Changing a nanobody against a Kaistella immunoglobulin-like domain

The target is an immunoglobulin-like domain-containing protein from Kaistella, and the sequence used may be a single domain of it.

Target sequence: MNIVVYNETSDLIGTGNAFVIEHWNGKNWVKEKYITNRIFTSIGYDIEPGEKRVFETDVYAYYPNLKKGRYRISKSYNFDKDRPITEDEVHWIYAEFTIE

The binder is a nanobody of 125 residues, numbered sequentially along its chain and not by an antibody scheme.

Starting design: QVQLVESGGGSVQAGGSLRLSCAASGNTDSLDALGWFRQGPGKEREGVASIDIQLQQAYYTDSVKGRFTISQDNAKNTIYLQMNSLKPEDTAMYFCAGVDEDAPSLMNPDNYNYWGRGTQVTVSS

The predicted pose of the binder on its target:
């Protein structure tokens, strides 16, 4: 799966390789349990205003037992000017997908 | 069950540095987050710095930003708190904590299930 992050803001943003998978249970998005011993690297990526970065990710490598359903993949980012961040300074982007 | 053991506390002059360690043992693969909390004399326990293990994302309280750094080893069984430019108001009992479920805030002590016994940090002027 390719995740494209566009920085449409006027500020430098930072993000990493990590992502979260959530499933829709009919009412709420619920975080899937991360059950592989494979860990994300702590490498950070900066994205300049108006630029993009493509993340090639293997969702199955981290979540090998996903069932049929409606899901979203989530990534966090922060503004470089706020580092080191508080929890309130984390921002989220999402992309939905379905497993048939 | 998870056991947490802190070390590295002590006494230091203002402006000095200390490095705290927290070794986790037991069912550590179940942990979603680890964090450092502190309780000063007559104060409530407060979040200092925490790390979301899956996201590899660290969070800090405002009063320590730029001075303290939380980190973890590659095995994710030990976290550290590097404390620089220490001030007398940093004097507190410091606790390592962990949680094995999704929590709405990783800086709120009420969301944590596992606690170490604490290590004292005293900063003299």

The site spans strands, loops and helical segments of the target. It includes an aromatic group (Tyr34, Phe40, Tyr63), a hydrophobic patch (Ala18, Val20, Trp92) and an acid-rich stretch from Asp82 to Val90. The nanobody meets it with CDR2, CDR3 and some framework residues.

Every effect described comes from how a model rates a predicted interface, so neither structures nor outcomes are measured. Each mutant is made from, and compared with, the best design so far, called the parent.

1. What does Asp29Asn do in the binder's CDR1? Result: The mutant scores about level with the parent, which is kept. Neither the acid nor the amide holds a lasting contact with the target, so removing the charge has little to act on. Elsewhere, binder Leu55 loses touch with target Ala18.

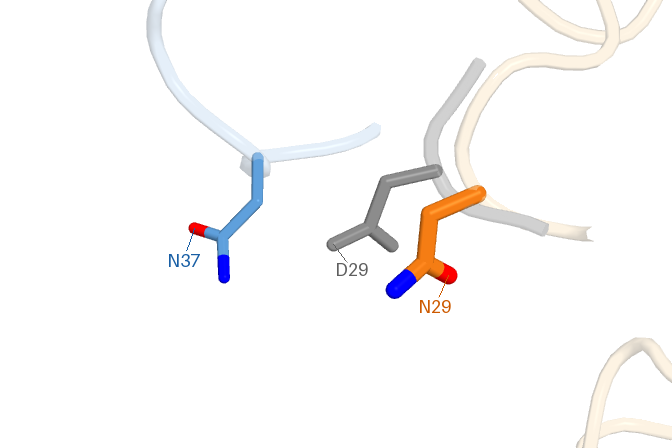
Asp29Asn near target Asn37, with the old side chain gray, the new one orange and target residues blue, as in all the close-ups. Here and below, any dashes link polar atoms that lie close in one sampled model; the description keeps to bonds found in a majority of the models.

2. What happens when Asp29Asn is combined with Leu55Met and Tyr59Val in CDR2? Result: This mutant is expected to be a much stronger binder and becomes the parent. Met55 keeps leucine's contacts with target Ala18, Val20 and Trp92 and adds Phe19. Val59 lies against target Ile85 and Glu87 as tyrosine did, trading Val90 for Thr86, while Asn29 only grazes target Asn37. Flexible methionine and compact valine may fit their surfaces better. Since Asp29Asn was neutral alone, the CDR2 pair is the likelier source of the gain, but neither change is isolated.

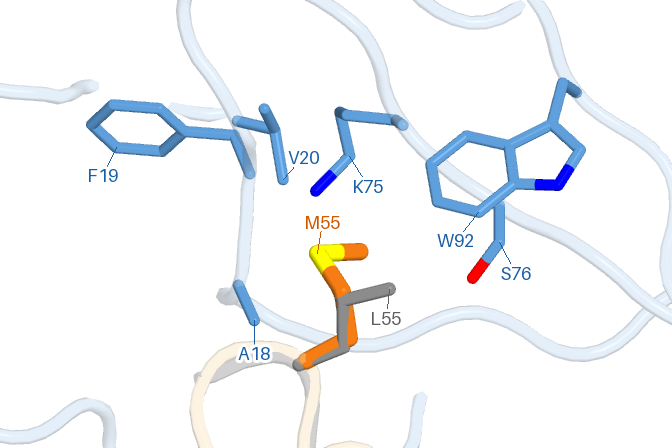
Leu55Met among target Ala18, Phe19, Val20, Ser76 and Trp92.

3. How does Gln54Phe in CDR2 fare? Result: It is predicted to weaken binding and is dropped. Glutamine rests against target Tyr34 and Phe40 and hydrogen-bonds to Tyr63 and the backbone of Phe19. Phenylalanine keeps the two ring contacts and adds Tyr62, but its side chain can make neither bond. Binder Gln56 also loses its hold on target Phe40 and Ser42. Despite its aromatic lining, this spot seems to need a polar tip.

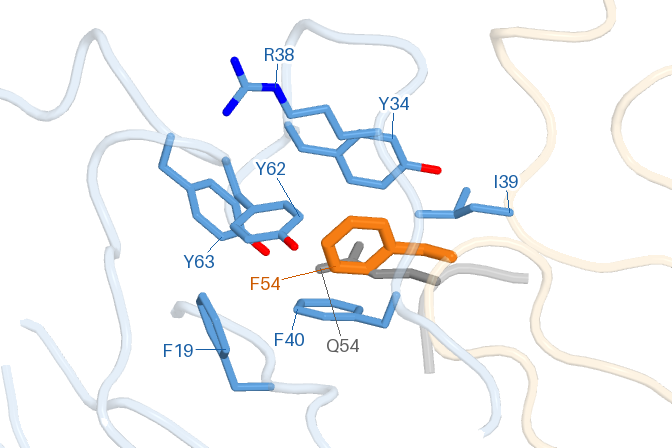
Gln54Phe with target Phe19, Tyr34, Phe40, Tyr62 and Tyr63.

4. What is the effect of Asp102Phe in CDR3? Result: The mutant scores below the parent and is set aside. Aspartate sits against target Lys31, whereas phenylalanine hardly reaches it. No salt bridge is seen in the parent, but a negative charge beside the lysine plausibly helps.

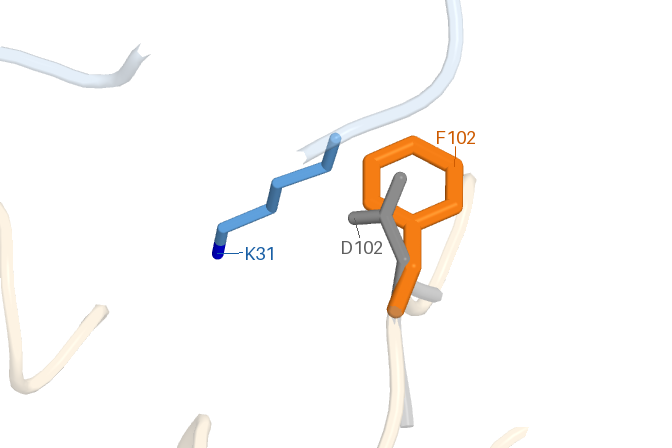
Asp102Phe beside target Lys31.

5. What follows from Asp32Gln in CDR1 together with Asp102Trp and Pro104Gly in CDR3? Result: The mutant is expected to be a far weaker binder, and the parent stays. No reliable complex emerges, so only the old contacts can be read: Asp32 brushes target Lys31 and Lys33, Asp102 leans on Lys31, and Pro104 skims Glu87. Removing two acids near lysines may cost attraction, and glycine may loosen the loop, but these effects cannot be separated.

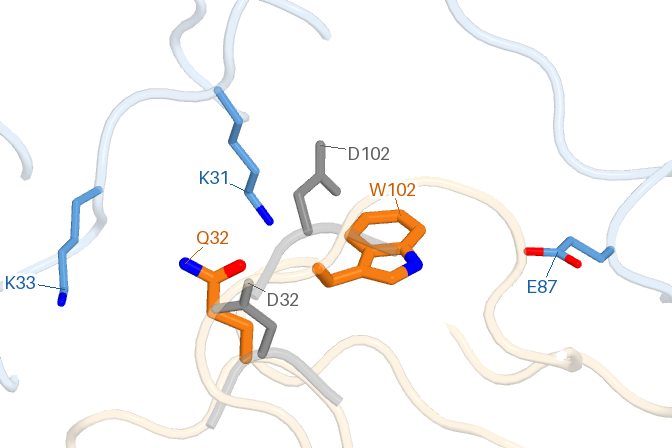
Asp32Gln and Asp102Trp, with target Lys31, Lys33 and Glu87.

6. What does Asp100Ser do in CDR3? Result: Predicted binding is essentially unchanged, and the parent is retained. Aspartate has only a marginal contact with target Lys33, and serine has no persistent contact at all. This acid appears to contribute little.

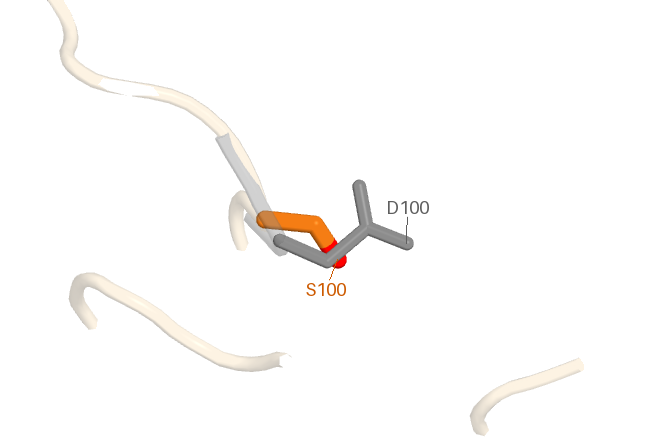
Asp100Ser, with no target residue close enough to draw.

7. How do Gln54Phe and Val59Tyr in CDR2 fare alongside Asn113Asp in CDR3? Result: Together they are predicted to weaken binding, and none is kept. Phe54 again gives up glutamine's hydrogen bonds, though its backbone now bonds to that of target Phe40. Tyr59 trades target Thr86 back for Val90, and position 113 stays clear of the target. Binder Asp32 gains a hydrogen bond to target Tyr34, and Asp102 a salt bridge to Lys31, while binder Met55, Gln56 and Gln57 each lose a contact. Gln54Phe was unfavorable alone and could account for the decline.

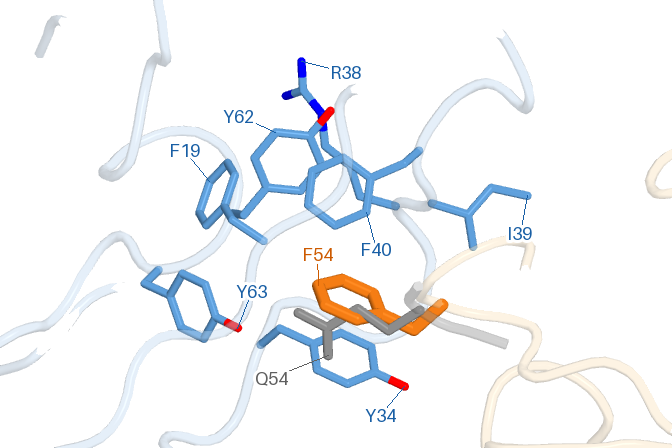
Gln54Phe in this combined mutant, with target Phe19, Tyr34, Phe40, Tyr62 and Tyr63.

8. What comes of Gln56Glu in CDR2? Result: The mutant scores below the parent and is discarded. Glutamine hydrogen-bonds to the backbone of target Phe40 and lies against Ser42. Glutamate makes just a hydrogen bond to Ser42. Its carboxylate cannot donate to a backbone carbonyl, and the added charge may be costly to shield from water; either could contribute.

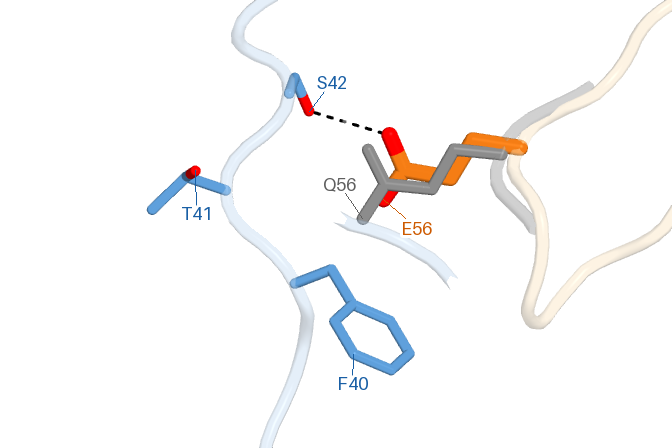
Gln56Glu with target Phe40, Thr41 and Ser42.

9. What does Leu106Met do in CDR3? Result: It scores about the same as the parent and is not adopted. Both residues hydrogen-bond to target Glu87 through their backbone, which this swap of similar hydrophobic side chains leaves intact.

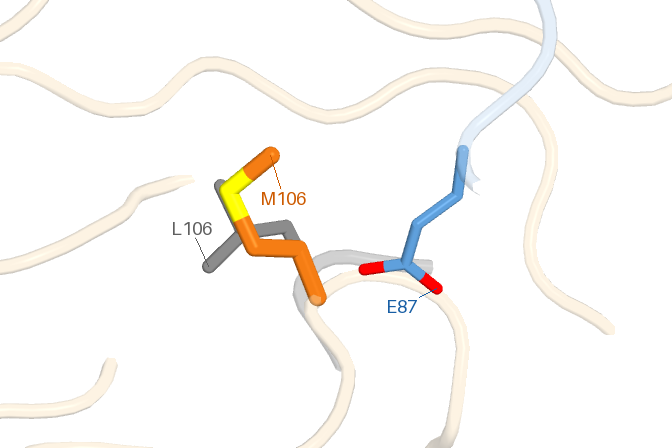
Leu106Met beside target Glu87.

10. How does Val59Asn in CDR2 turn out? Result: It is predicted to weaken binding severely, so valine stays. Valine nestles against target Ile85, Thr86 and Glu87, but with asparagine the model cannot place the binder with any certainty. Valine and the earlier tyrosine both offer a nonpolar face to Ile85, which a small polar amide probably cannot replace.

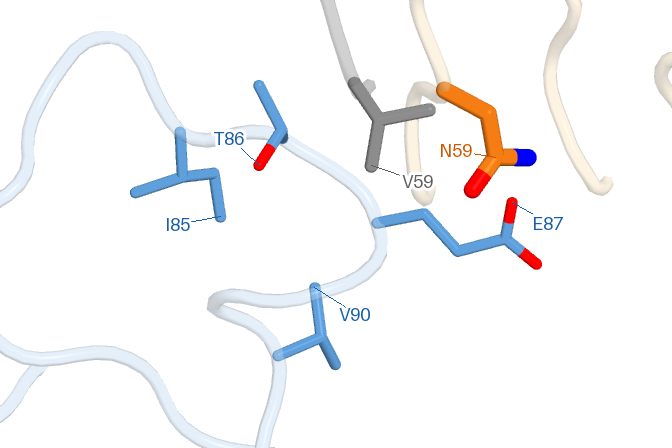
Val59Asn with target Ile85, Thr86, Glu87 and Val90.

11. What is the effect of Asn29Thr in CDR1? Result: The mutant is expected to bind about as well as the parent, which remains. The faint contact with target Asn37 disappears. Aspartate, asparagine and threonine all seem acceptable at this peripheral position.

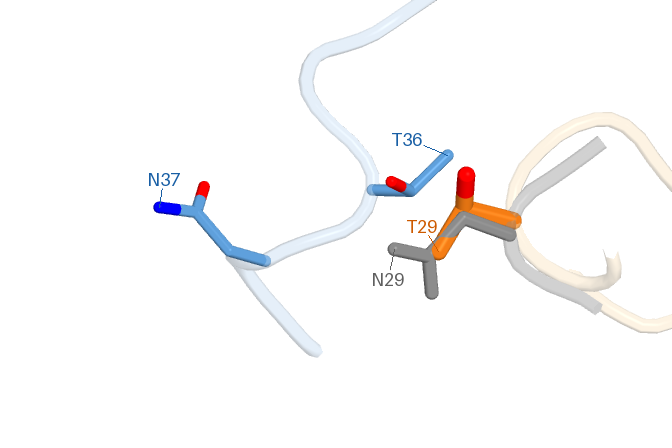
Asn29Thr near target Thr36 and Asn37.

12. What does Leu106Tyr do in CDR3? Result: It is predicted to strengthen binding, and the mutant becomes the parent. Tyrosine keeps the backbone hydrogen bond to target Glu87 and adds no clear contact, so the contacts do not explain the gain. The ring might steady the loop in a way that leucine and methionine do not.

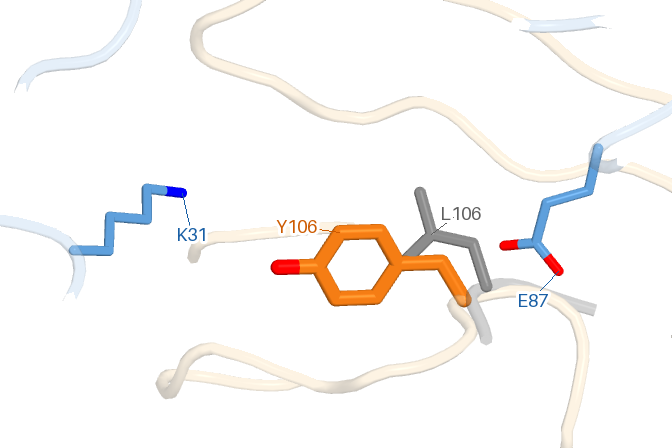
Leu106Tyr with target Lys31 and Glu87.

13. What comes of Ala58Tyr in CDR2? Result: The mutant scores above the parent and replaces it. Alanine and tyrosine alike only brush target Ile85. Meanwhile, the backbones of binder Ser30 and Asp100 lose hydrogen bonds to target Lys33, and binder Gln56 loses its bond to Phe40. Those bonds appear dispensable here, and the contacts leave the improvement unexplained.

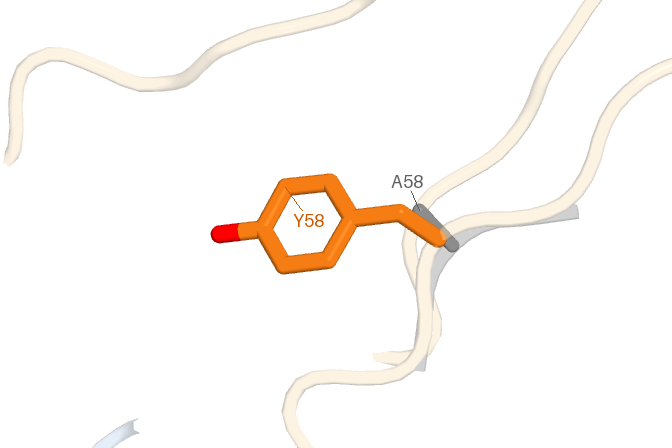
Ala58Tyr, with no target residue near enough to be shown.

14. What happens with Met55Glu in CDR2 plus Ser105Gly and Tyr106His in CDR3? Result: The mutant scores far below the parent and is abandoned. It yields no trustworthy bound structure. In the parent, Met55 covers target Ala18, Phe19, Val20, Ser76 and Trp92, while Ser105 and the Tyr106 backbone hydrogen-bond to target Glu87. A charge on that largely hydrophobic patch is a likely liability, as is losing the serine hydroxyl, but no single change can be blamed.

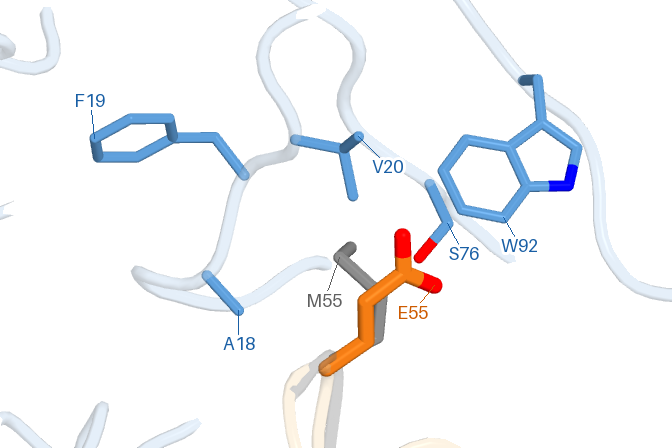
Met55Glu laid onto the parent's pose, with target Ala18, Phe19, Val20, Ser76 and Trp92.

15. How does Asp102Leu in CDR3 fare? Result: The mutant is expected to be a weaker binder, and aspartate is kept. Leucine loses the contact with target Lys31, although binder Met107 gains a backbone hydrogen bond to target Glu87. As with phenylalanine, a hydrophobic group seems a poor substitute for an acid beside this lysine.

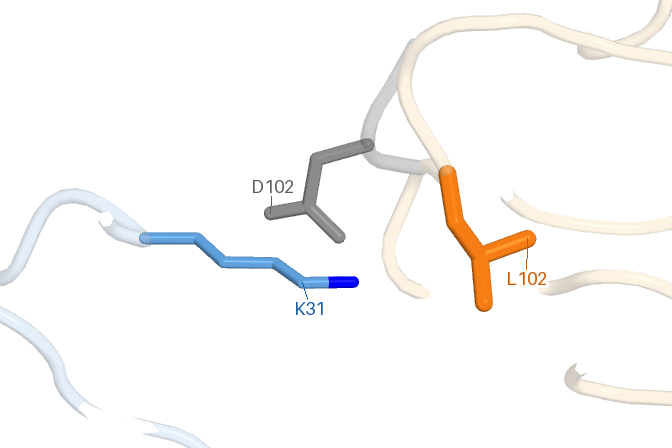
Asp102Leu near target Lys31.

16. What does Ser105Arg do in CDR3? Result: Predicted binding barely moves, so serine remains. In place of serine's hydrogen bond to target Glu87, arginine lies along that residue and forms salt bridges with it and Asp88. Binder Met107 adds a backbone bond to Glu87. The cost of ordering and partly dehydrating a long charged side chain may cancel these gains.

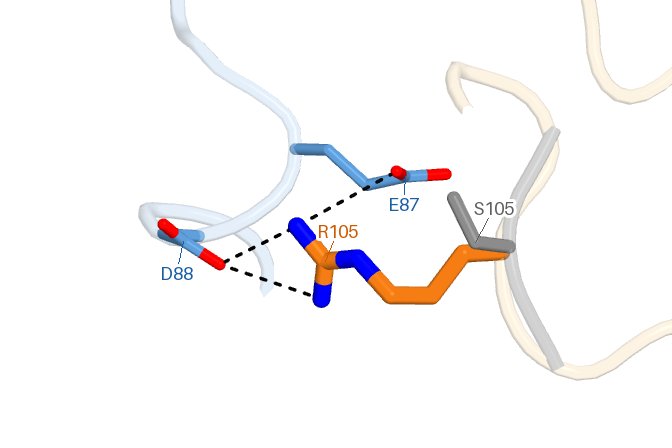
Ser105Arg with target Glu87 and Asp88.

17. What is the effect of Ser105Asn in CDR3? Result: It is predicted to weaken binding sharply and is not kept. Asparagine touches target Glu87 without making serine's hydrogen bond. Binder Tyr106 and Met107 lose their contacts with Glu87 too. Serine and arginine both make a polar link to this acid, whereas asparagine's geometry seems not to allow one, which may dislodge the loop.

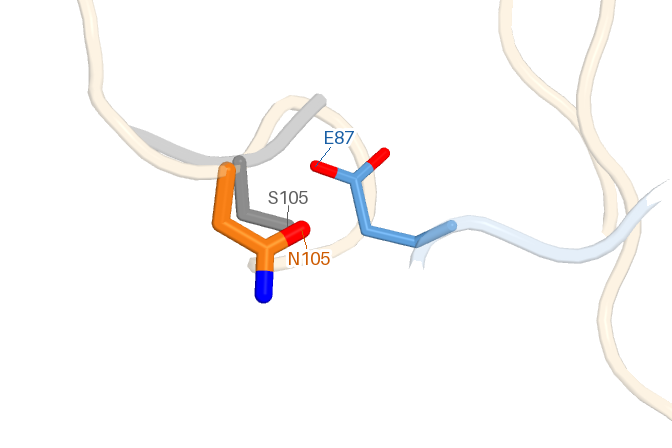
Ser105Asn beside target Glu87.

The best design overall is mutant 13, carrying Asp29Asn, Leu55Met, Ala58Tyr, Tyr59Val and Leu106Tyr. It is expected to be a far stronger binder than the starting design, and its interface is predicted with confidence.

Final design: QVQLVESGGGSVQAGGSLRLSCAASGNTNSLDALGWFRQGPGKEREGVASIDIQMQQYVYTDSVKGRFTISQDNAKNTIYLQMNSLKPEDTAMYFCAGVDEDAPSYMNPDNYNYWGRGTQVTVSS

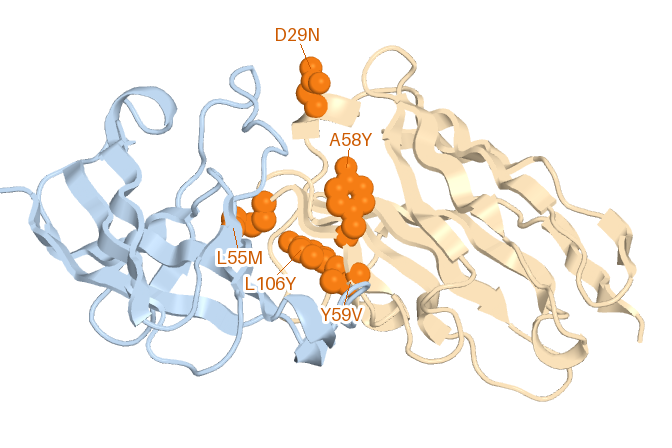
The final complex, with the target pale blue, the binder pale orange and side chains that differ from the start as orange spheres.

What does this target want from a binder? In CDR2, the predictions favor glutamine at 54, hydrogen-bonding among the target's aromatic residues, a hydrophobic side chain such as methionine at 55 over Val20 and Trp92, and a nonpolar one such as valine at 59 against Ile85. They prefer glutamine to glutamate at 56. Binder Gln57 engages target Ser76 and Val90, while framework Tyr60 and Lys65 hold the stretch from Asp82 to Glu89, though these three positions are untested.

In CDR3, the predictions favor aspartate at 102 beside target Lys31, and serine or arginine at 105 to bond with target Glu87, which binder residues 106 and 107 also contact. Tyrosines at 58 and 106 help for reasons the contacts do not reveal, and positions 29 and 100 tolerate the polar swaps tried. The predictions argue against phenylalanine at 54, hydrophobic residues at 102, asparagine at 59 or 105 and, less certainly, a negative charge at 55.